Q: The target is a bacterial cupin, possibly one domain of a larger protein.

Target sequence: MAKKIDSPSKVECVGNKPKIIQEYIGLVNSQTTDLSIAQMDSPGGWSEPGQRPEFDEYTLVLNGRLKVETEDEIIYVNKGEAIITYSGEWVRYSTPEKDGAQYVAVCMPAFRPETAHRDDPAVL

Starting binder, a 92-residue minibinder: SENVGEMLEAAKEILKIPLARRYLMNFFDVESEEEARRKFEKYLKLIAKNPELVREFVEAYRKFVKAGKKLNSLEALMYKVLVLMKEAEDLQ

This is the structural model for those sequences.
Amino acid sequence: MAKKIDSPSKVECVGNKPKIIQEYIGLVNSQTTDLSIAQMDSPGGWSEPGQRPEFDEYTLVLNGRLKVETEDEIIYVNKGEAIITYSGEWVRYSTPEKDGAQYVAVCMPAFRPETAHRDDPAVL
Amino acid sequence: SENVGEMLEAAKEILKIPLARRYLMNFFDVESEEEARRKFEKYLKLIAKNPELVREFVEAYRKFVKAGKKLNSLEALMYKVLVLMKEAEDLQ
């Protein structure tokens, strides 16, 4: 049976600046475990701690530019571009430019704080 | 029963934490800590009607305490609290 999601749940995101995650599908809003779908609106100059997640993450950038740091390189994902970040690999997300970015992230399996394995926030 | 009392005590401790209050204000989409507290208490009553949800709440709080009440463990606790509130709402 199809299930319509009328609105997201707003979830706080830790980082150097306020950022609200709009979870449309996932553990909070729909009790879905197989994947999560969330929209982010990250302000200019936003960054978060790095992480070594237990999930794959598929990110589509709708506006602005997302900076994705890995152990080996820095990757910029522009409007109309996407990136896949794999389970077990270290990544750090930021939106250093003035306009920030708007993007949709899909996690498989669904995002959980416990599986993100974020670096200690004090090491921002 | 016994677990409900423990859940209510854990909820009081959660409300003492400024970041936890922000999680609740954002989830409820309100600008007032007092309104967020009232809504949280309403959801605690819904959770109390389901013993399994009460047990999960208490276990999540115990894990938070055991982890030393660190920022990352607070995130995990609050995420679980939000999940339990949505589950309780869907069951009514």
């Amino acid at each position: 049976m199809a299930k319509k999601i009328d609105s997201p749940s707003k979830v706080e995101c830790v980082g150097n600046k306020p950022k609200i995650i709009q979870e449309y599908i996932g553990l909070v809003n729909s009790q879905t475990t197989d994947l999560s779908i969330a929209q982010m609106d990250s302000p200019g100059g936003w960054s978060e701690p790095g992480q070594r997640p237990e999930f794959d993450e598929y990110t589509l950038v709708l506006n602005g530019r997302l900076k994705v740091e890995t152990e080996d390189e820095i990757i910029y994902v522009n409007k109309g571009e996407a990136i896949i970040t794999y389970s077990g690999e270290w990544v750090r997300y930021s939106t250093p430019e003035k306009d920030g970015a708007q993007y949709v992230a899909v996690c498989m399996p669904a995002f959980r704080p416990e599986t993100a394995h974020r670096d200690d926030p004090a090491v921002l | 029963s016994e677990n409900v009392g423990e859940m209510l005590e854990a909820a009081k401790e959660i409300l003492k934490i400024p970041l936890a209050r922000r999680y609740l204000m954002n989830f409820f989409d309100v600008e007032s800590e007092e309104e967020a507290r009232r809504k949280f208490e309403k959801y605690l009553k819904l959770i109390a009607k389901n013993p399994e949800l009460v047990r999960e709440f208490v276990e999540a709080y115990r894990k938070f305490v055991k982890a030393g009440k660190k920022l990352n463990s607070l995130e995990a606790l609050m995420y679980k609290v939000l999940v339990l509130m949505k589950e309780a709402e869907d069951l009514q």

Where is the site?

A: It spans the target's S9–E12 strand, I20 and E23, the loop around V28, and the stretch from F111 to P121. The binder faces it with helix 2, helix 5 and nearby loops. All structures and outcomes here are model predictions, and experiments might disagree.

Q: With the starting design as the baseline, do F27M and Y79I reduce affinity?

A: Yes, predicted affinity drops sharply, and the variant has no reliable placement. F27 in helix 2 touched target S9. Y79 in helix 5 lay against target V11, L27, V28, F111 and P113 and hydrogen-bonded to E23. Isoleucine lacks that ring and hydroxyl, though either edit could be responsible.

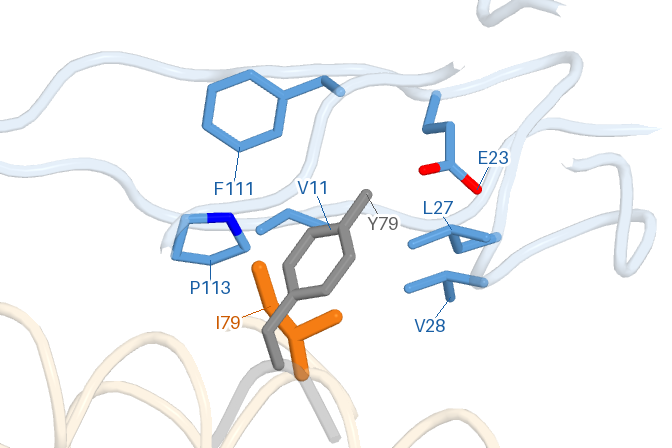
Y79I is shown with target V11, E23, L27, V28, F111 and P113, with the old side chain gray, the new orange and target residues blue. Dashes in these pictures mark polar contacts in a single prediction; the description keeps to bonds found in a majority of the models.

Q: True or false: E75R with K86Y would cost some binding.

A: True, much of the predicted binding is lost, and the pose is uncertain. In helix 5, E75 formed a salt bridge with target R118, and K86 touched target V28. Arginine facing R118 may be repelled.

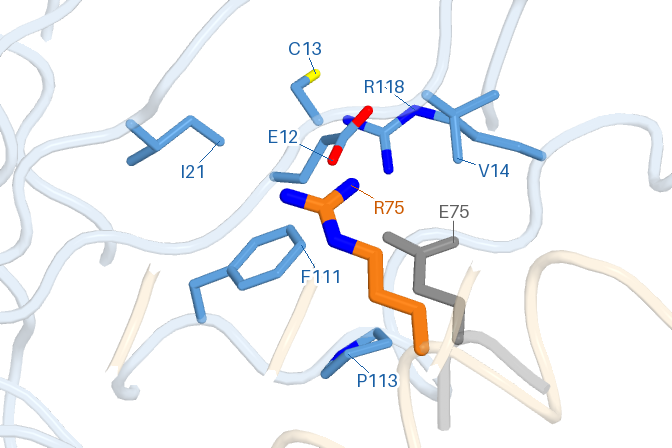
E75R is shown near target V14, F111, P113 and R118.

Q: If we make F27Y and K86I, do we lose affinity?

A: Yes, computed affinity falls. The edits alter the residues meeting target S9 and V28, but without a dependable pose, contacts cannot explain the loss.

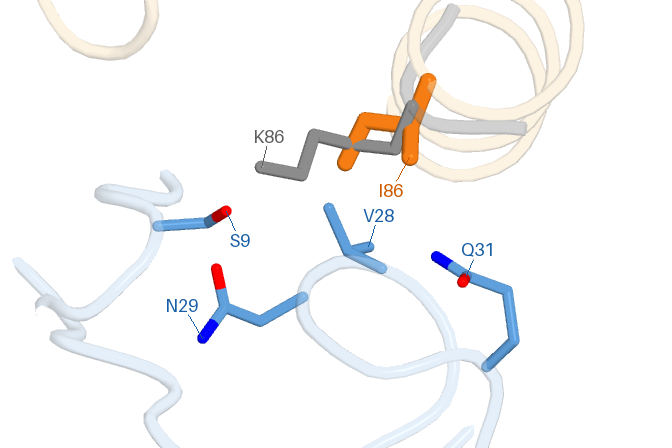
K86I is shown near target S9, V28, N29 and Q31.

Q: Do A76E, Y79R and K86F tend to improve or spoil binding?

A: They are predicted to spoil it badly, leaving placement unresolved. A76 in helix 5 touched target E114, which could repel a glutamate, and Y79R may put a charge into a largely nonpolar patch.

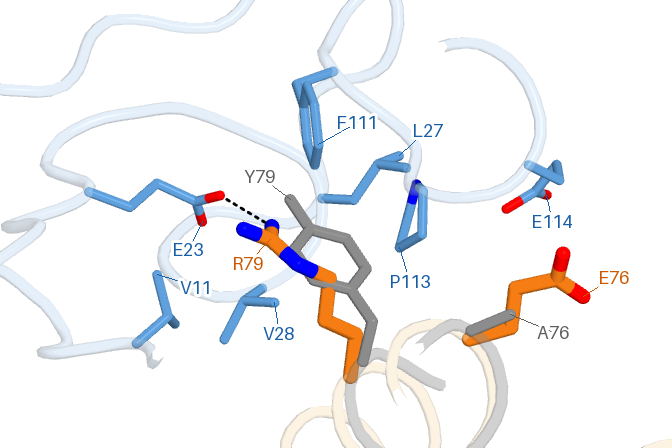
Y79R and A76E are shown near target E23, V28, F111, P113 and E114.

Q: I'm worried D29E with E75D might wreck binding. Should I be?

A: No, predicted binding is about the same. Loop residue 29 keeps its salt bridge to target K10, and residue 75 keeps its own to R118. With charge preserved, length seems to matter little. The baseline stays.

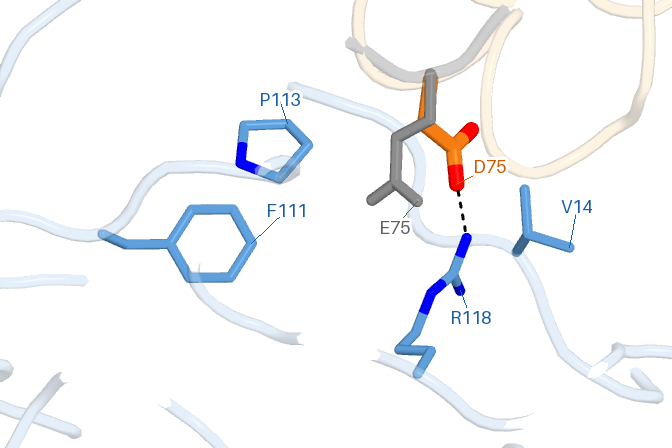
E75D is shown near target V14, F111, P113 and R118.

Q: Do R22K, Y23E and D29L reduce affinity?

A: Yes, modelled affinity decreases greatly, with no trustworthy pose. In helix 2, R22 paired with target E12 and Y23 rested against it. Y23E may bring like charges together, while D29L removes the partner for target K10.

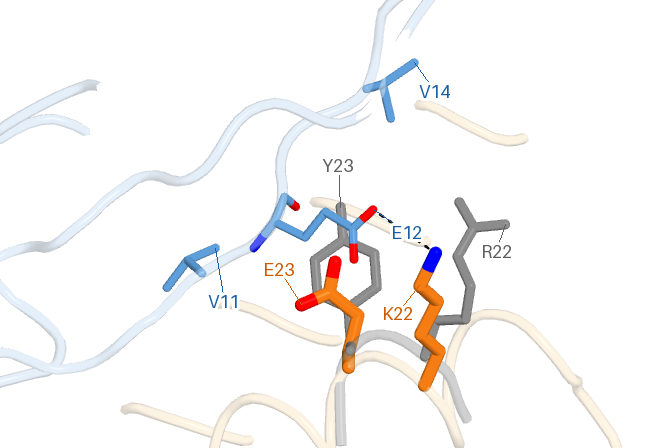
R22K and Y23E are shown near target V11, E12 and V14.

Q: True or false: F27I with D29N would cost some binding.

A: True, the predicted loss is large and the placement unclear. Isoleucine replaces the ring beside target S9, and neutral asparagine cannot form the salt bridge to K10. Either might matter.

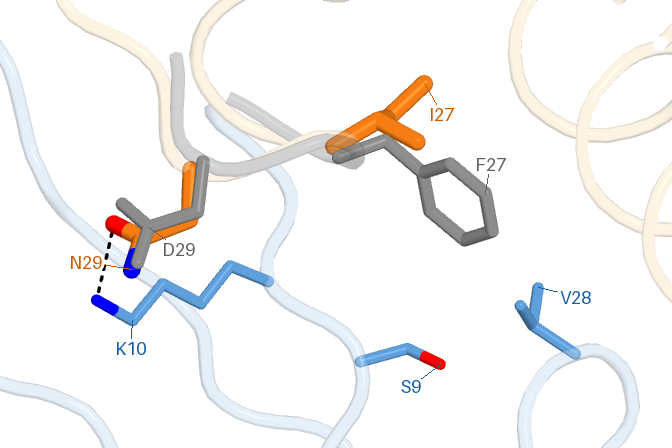
F27I and D29N are shown near target S9, K10 and V28.

Q: If we make Y23W and L71H, do we lose affinity?

A: No, we are predicted to gain it, and this becomes the baseline. W23 reaches target V11 as well as E12, plausibly through its larger ring. Loop residue 71 shifts from target P121 to V14. Binder N26 trades its hydrogen bond with target E12 for one to V11's backbone, and binder Y79 loses touch with V11.

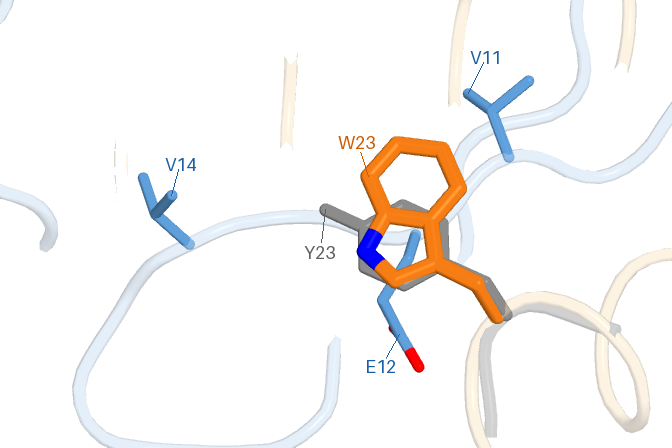
Y23W is shown near target V11, E12 and V14.

Q: Do N26T, K69G and N72Y tend to improve or spoil binding?

A: They are expected to improve it, and all three join the baseline. In the loop, N72 touched only target P121, whereas Y72 spreads across V14, P49, R118 and P121, surfaces that suit a broad ring. T26 in helix 2 meets target K10 and hydrogen-bonds to E12. Residue 69 makes no lasting contact either way.

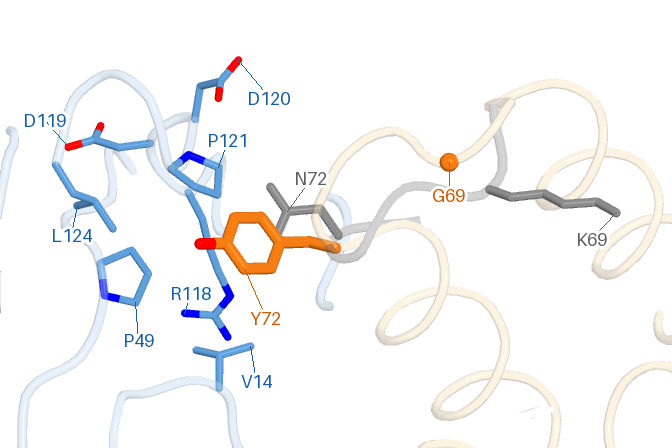
N72Y and K69G are shown near target V14, P49, R118 and P121.

Q: Should I worry that T26N, F28L and Y72N might wreck binding?

A: Yes, binding is predicted to worsen greatly. Residue 72 retreats to target P121 alone, and residue 26 gives up K10 and E12 for V11's backbone. Undoing those contacts is a likely cause, although F28L, with no steady target contact, could affect the binder's fold.

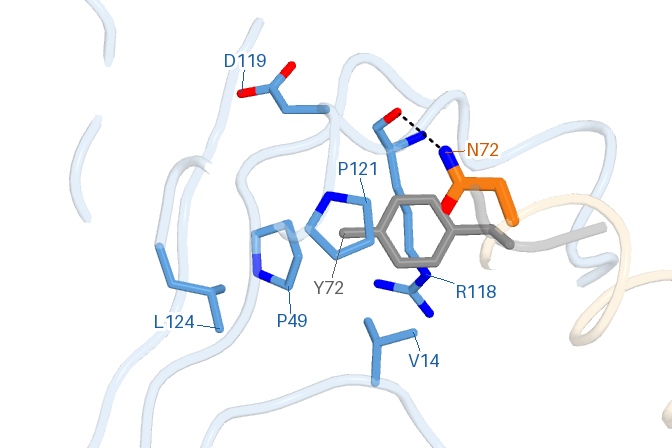
Y72N is shown near target V14, P49, R118 and P121.

Q: Do R22K, D29H and E75D reduce affinity?

A: Yes, computed affinity drops steeply, and the pose is doubtful. E75D was tolerated in an earlier variant, so suspicion falls more on R22K and D29H, which alter the partners of target E12 and K10.

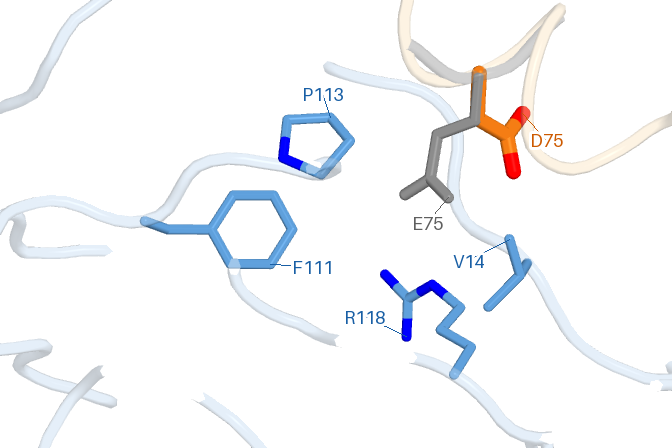
E75D, laid onto the baseline's pose, is shown near target V14, F111, P113 and R118.

Q: True or false: Y72K with Y79R would cost some binding.

A: True, a great deal in the prediction, which finds no settled placement. Both rings covered broad target surfaces, and Y79 hydrogen-bonded to target E23 and F111's backbone. Flexible, positive side chains probably replace them poorly, especially near target R118.

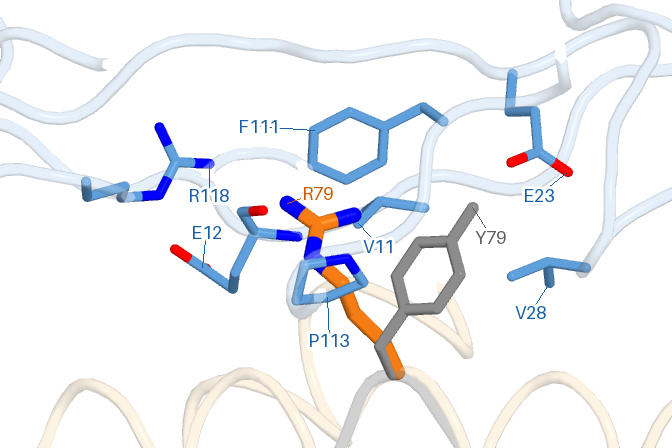
Y79R, laid onto the baseline's pose, is shown near target V11, E23, V28, F111 and P113.

Q: If we make T26N and H71L, do we lose affinity?

A: Yes, predicted affinity falls. N26 still hydrogen-bonds to target E12 but loses the snug fit against K10 and E12. H71, which in this baseline lies against target D120 and P121, becomes a leucine that only grazes V14 and P121. The loss is milder than when T26N came with F28L and Y72N, consistent with Y72 mattering.

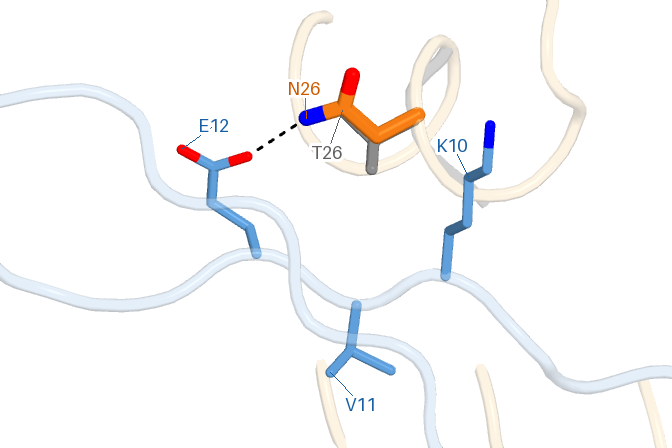
T26N is shown near target K10, V11 and E12.

Q: Do F27Y, L82W and D90E tend to improve or spoil binding?

A: They are predicted to spoil it. W82 in helix 5 keeps target V28 and adds a hydrogen bond to K10's backbone, but Y27 leaves S9, and E90, like D90, hardly reaches Q31. Binder R22, W23 and D29 all lose close contact along the target strand, so the added bulk may displace helix 2.

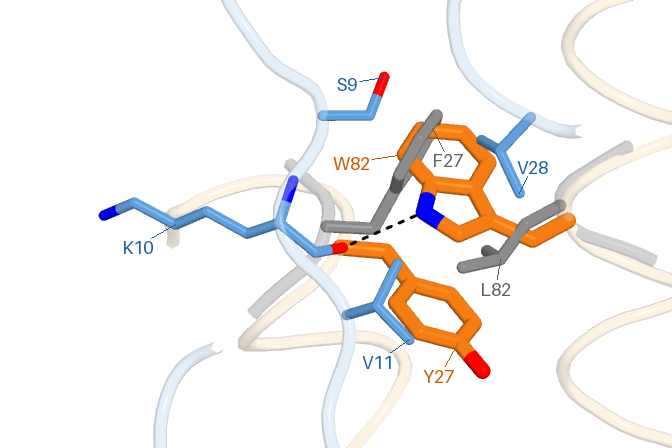
L82W and F27Y are shown near target S9, K10, V11 and V28.

Q: Should I fear that A76V, K86L and D90L might wreck binding?

A: Yes, to a degree: modelled binding worsens. V76 gains firmer contact with target P113 and L90 with Q31, while L86 keeps V28 but loses N29. The contacts don't readily explain this, though leucines may suit that polar edge poorly.

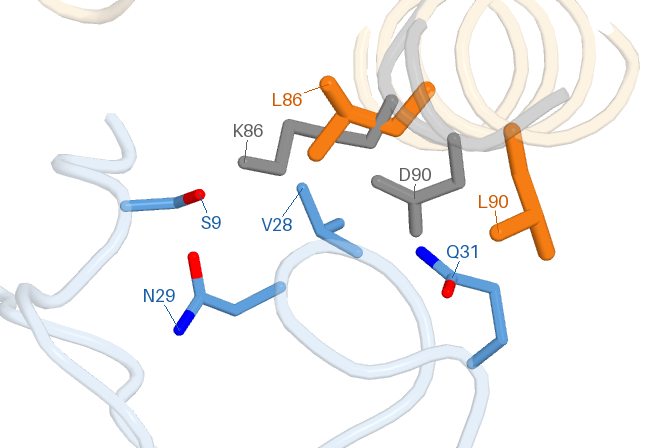
K86L and D90L are shown near target S9, V28, N29 and Q31.

Q: Do W23F, Y79T and D90L reduce affinity?

A: Yes, predicted affinity decreases. F23 no longer reaches target V11, T79 keeps only P113 and loses tyrosine's hydrogen bonds, and L90 merely brushes Q31. The smaller side chains at 23 and 79 probably leave too much surface uncovered.

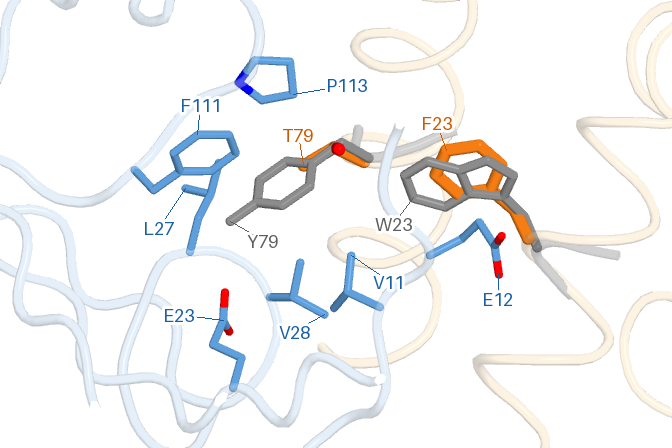
Y79T and W23F are shown near target V11, E12, E23, L27, V28, F111 and P113.

Q: True or false: K86S with D90T would cost some binding.

A: False; it gains predicted binding and becomes the baseline. K86 leaned on target V28 and N29, whereas S86 hydrogen-bonds to V28's backbone. T90 turns a glancing contact with target Q31 into a hydrogen bond. Short hydroxyl side chains seem to suit this edge, though their separate shares are unknown.

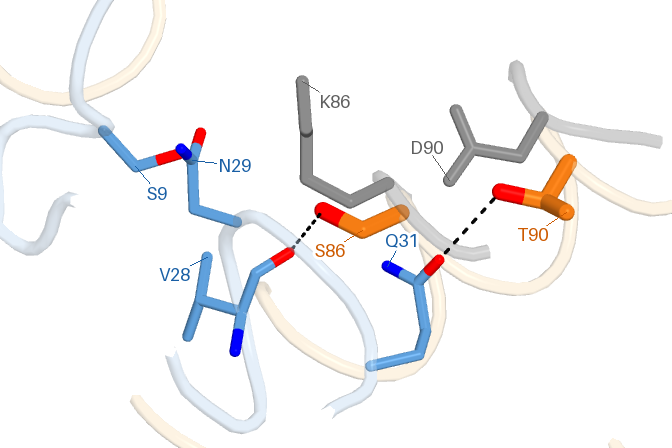
K86S and D90T are shown near target S9, V28, N29 and Q31.

Q: Which design is best overall?

A: That last one, carrying Y23W, N26T, K69G, L71H, N72Y, K86S and D90T. It is predicted to bind far better than the start, with a confidently modelled interface.

Final sequence: SENVGEMLEAAKEILKIPLARRWLMTFFDVESEEEARRKFEKYLKLIAKNPELVREFVEAYRKFVKAGGKHYSLEALMYKVLVLMSEAETLQ

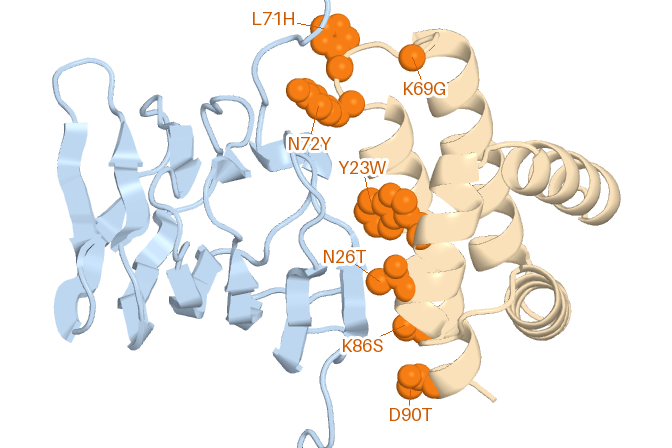
The final complex is shown with the target pale blue, the binder pale orange and side chains that differ from the start as orange spheres.

Q: What does this target want from a binder?

A: The predictions favor aromatic rings at three binder positions: Y79 on the target's nonpolar patch, bonding to E23 and F111's backbone; Y72 across V14, P49, R118 and P121; and W23 against V11 and E12. Binder F27, L82 and V83 add nonpolar contact around target V28.

Around these, they favor R22 and T26 facing target E12, acids at binder 29 and 75 for target K10 and R118, histidine at 71, and small hydroxyl side chains at 86 and 90.

They disfavor shrinking or charging those rings, replacing F27, removing the salt bridges, and putting large or greasy residues at 86 and 90. Since edits always come in groups, each single-position preference remains an inference.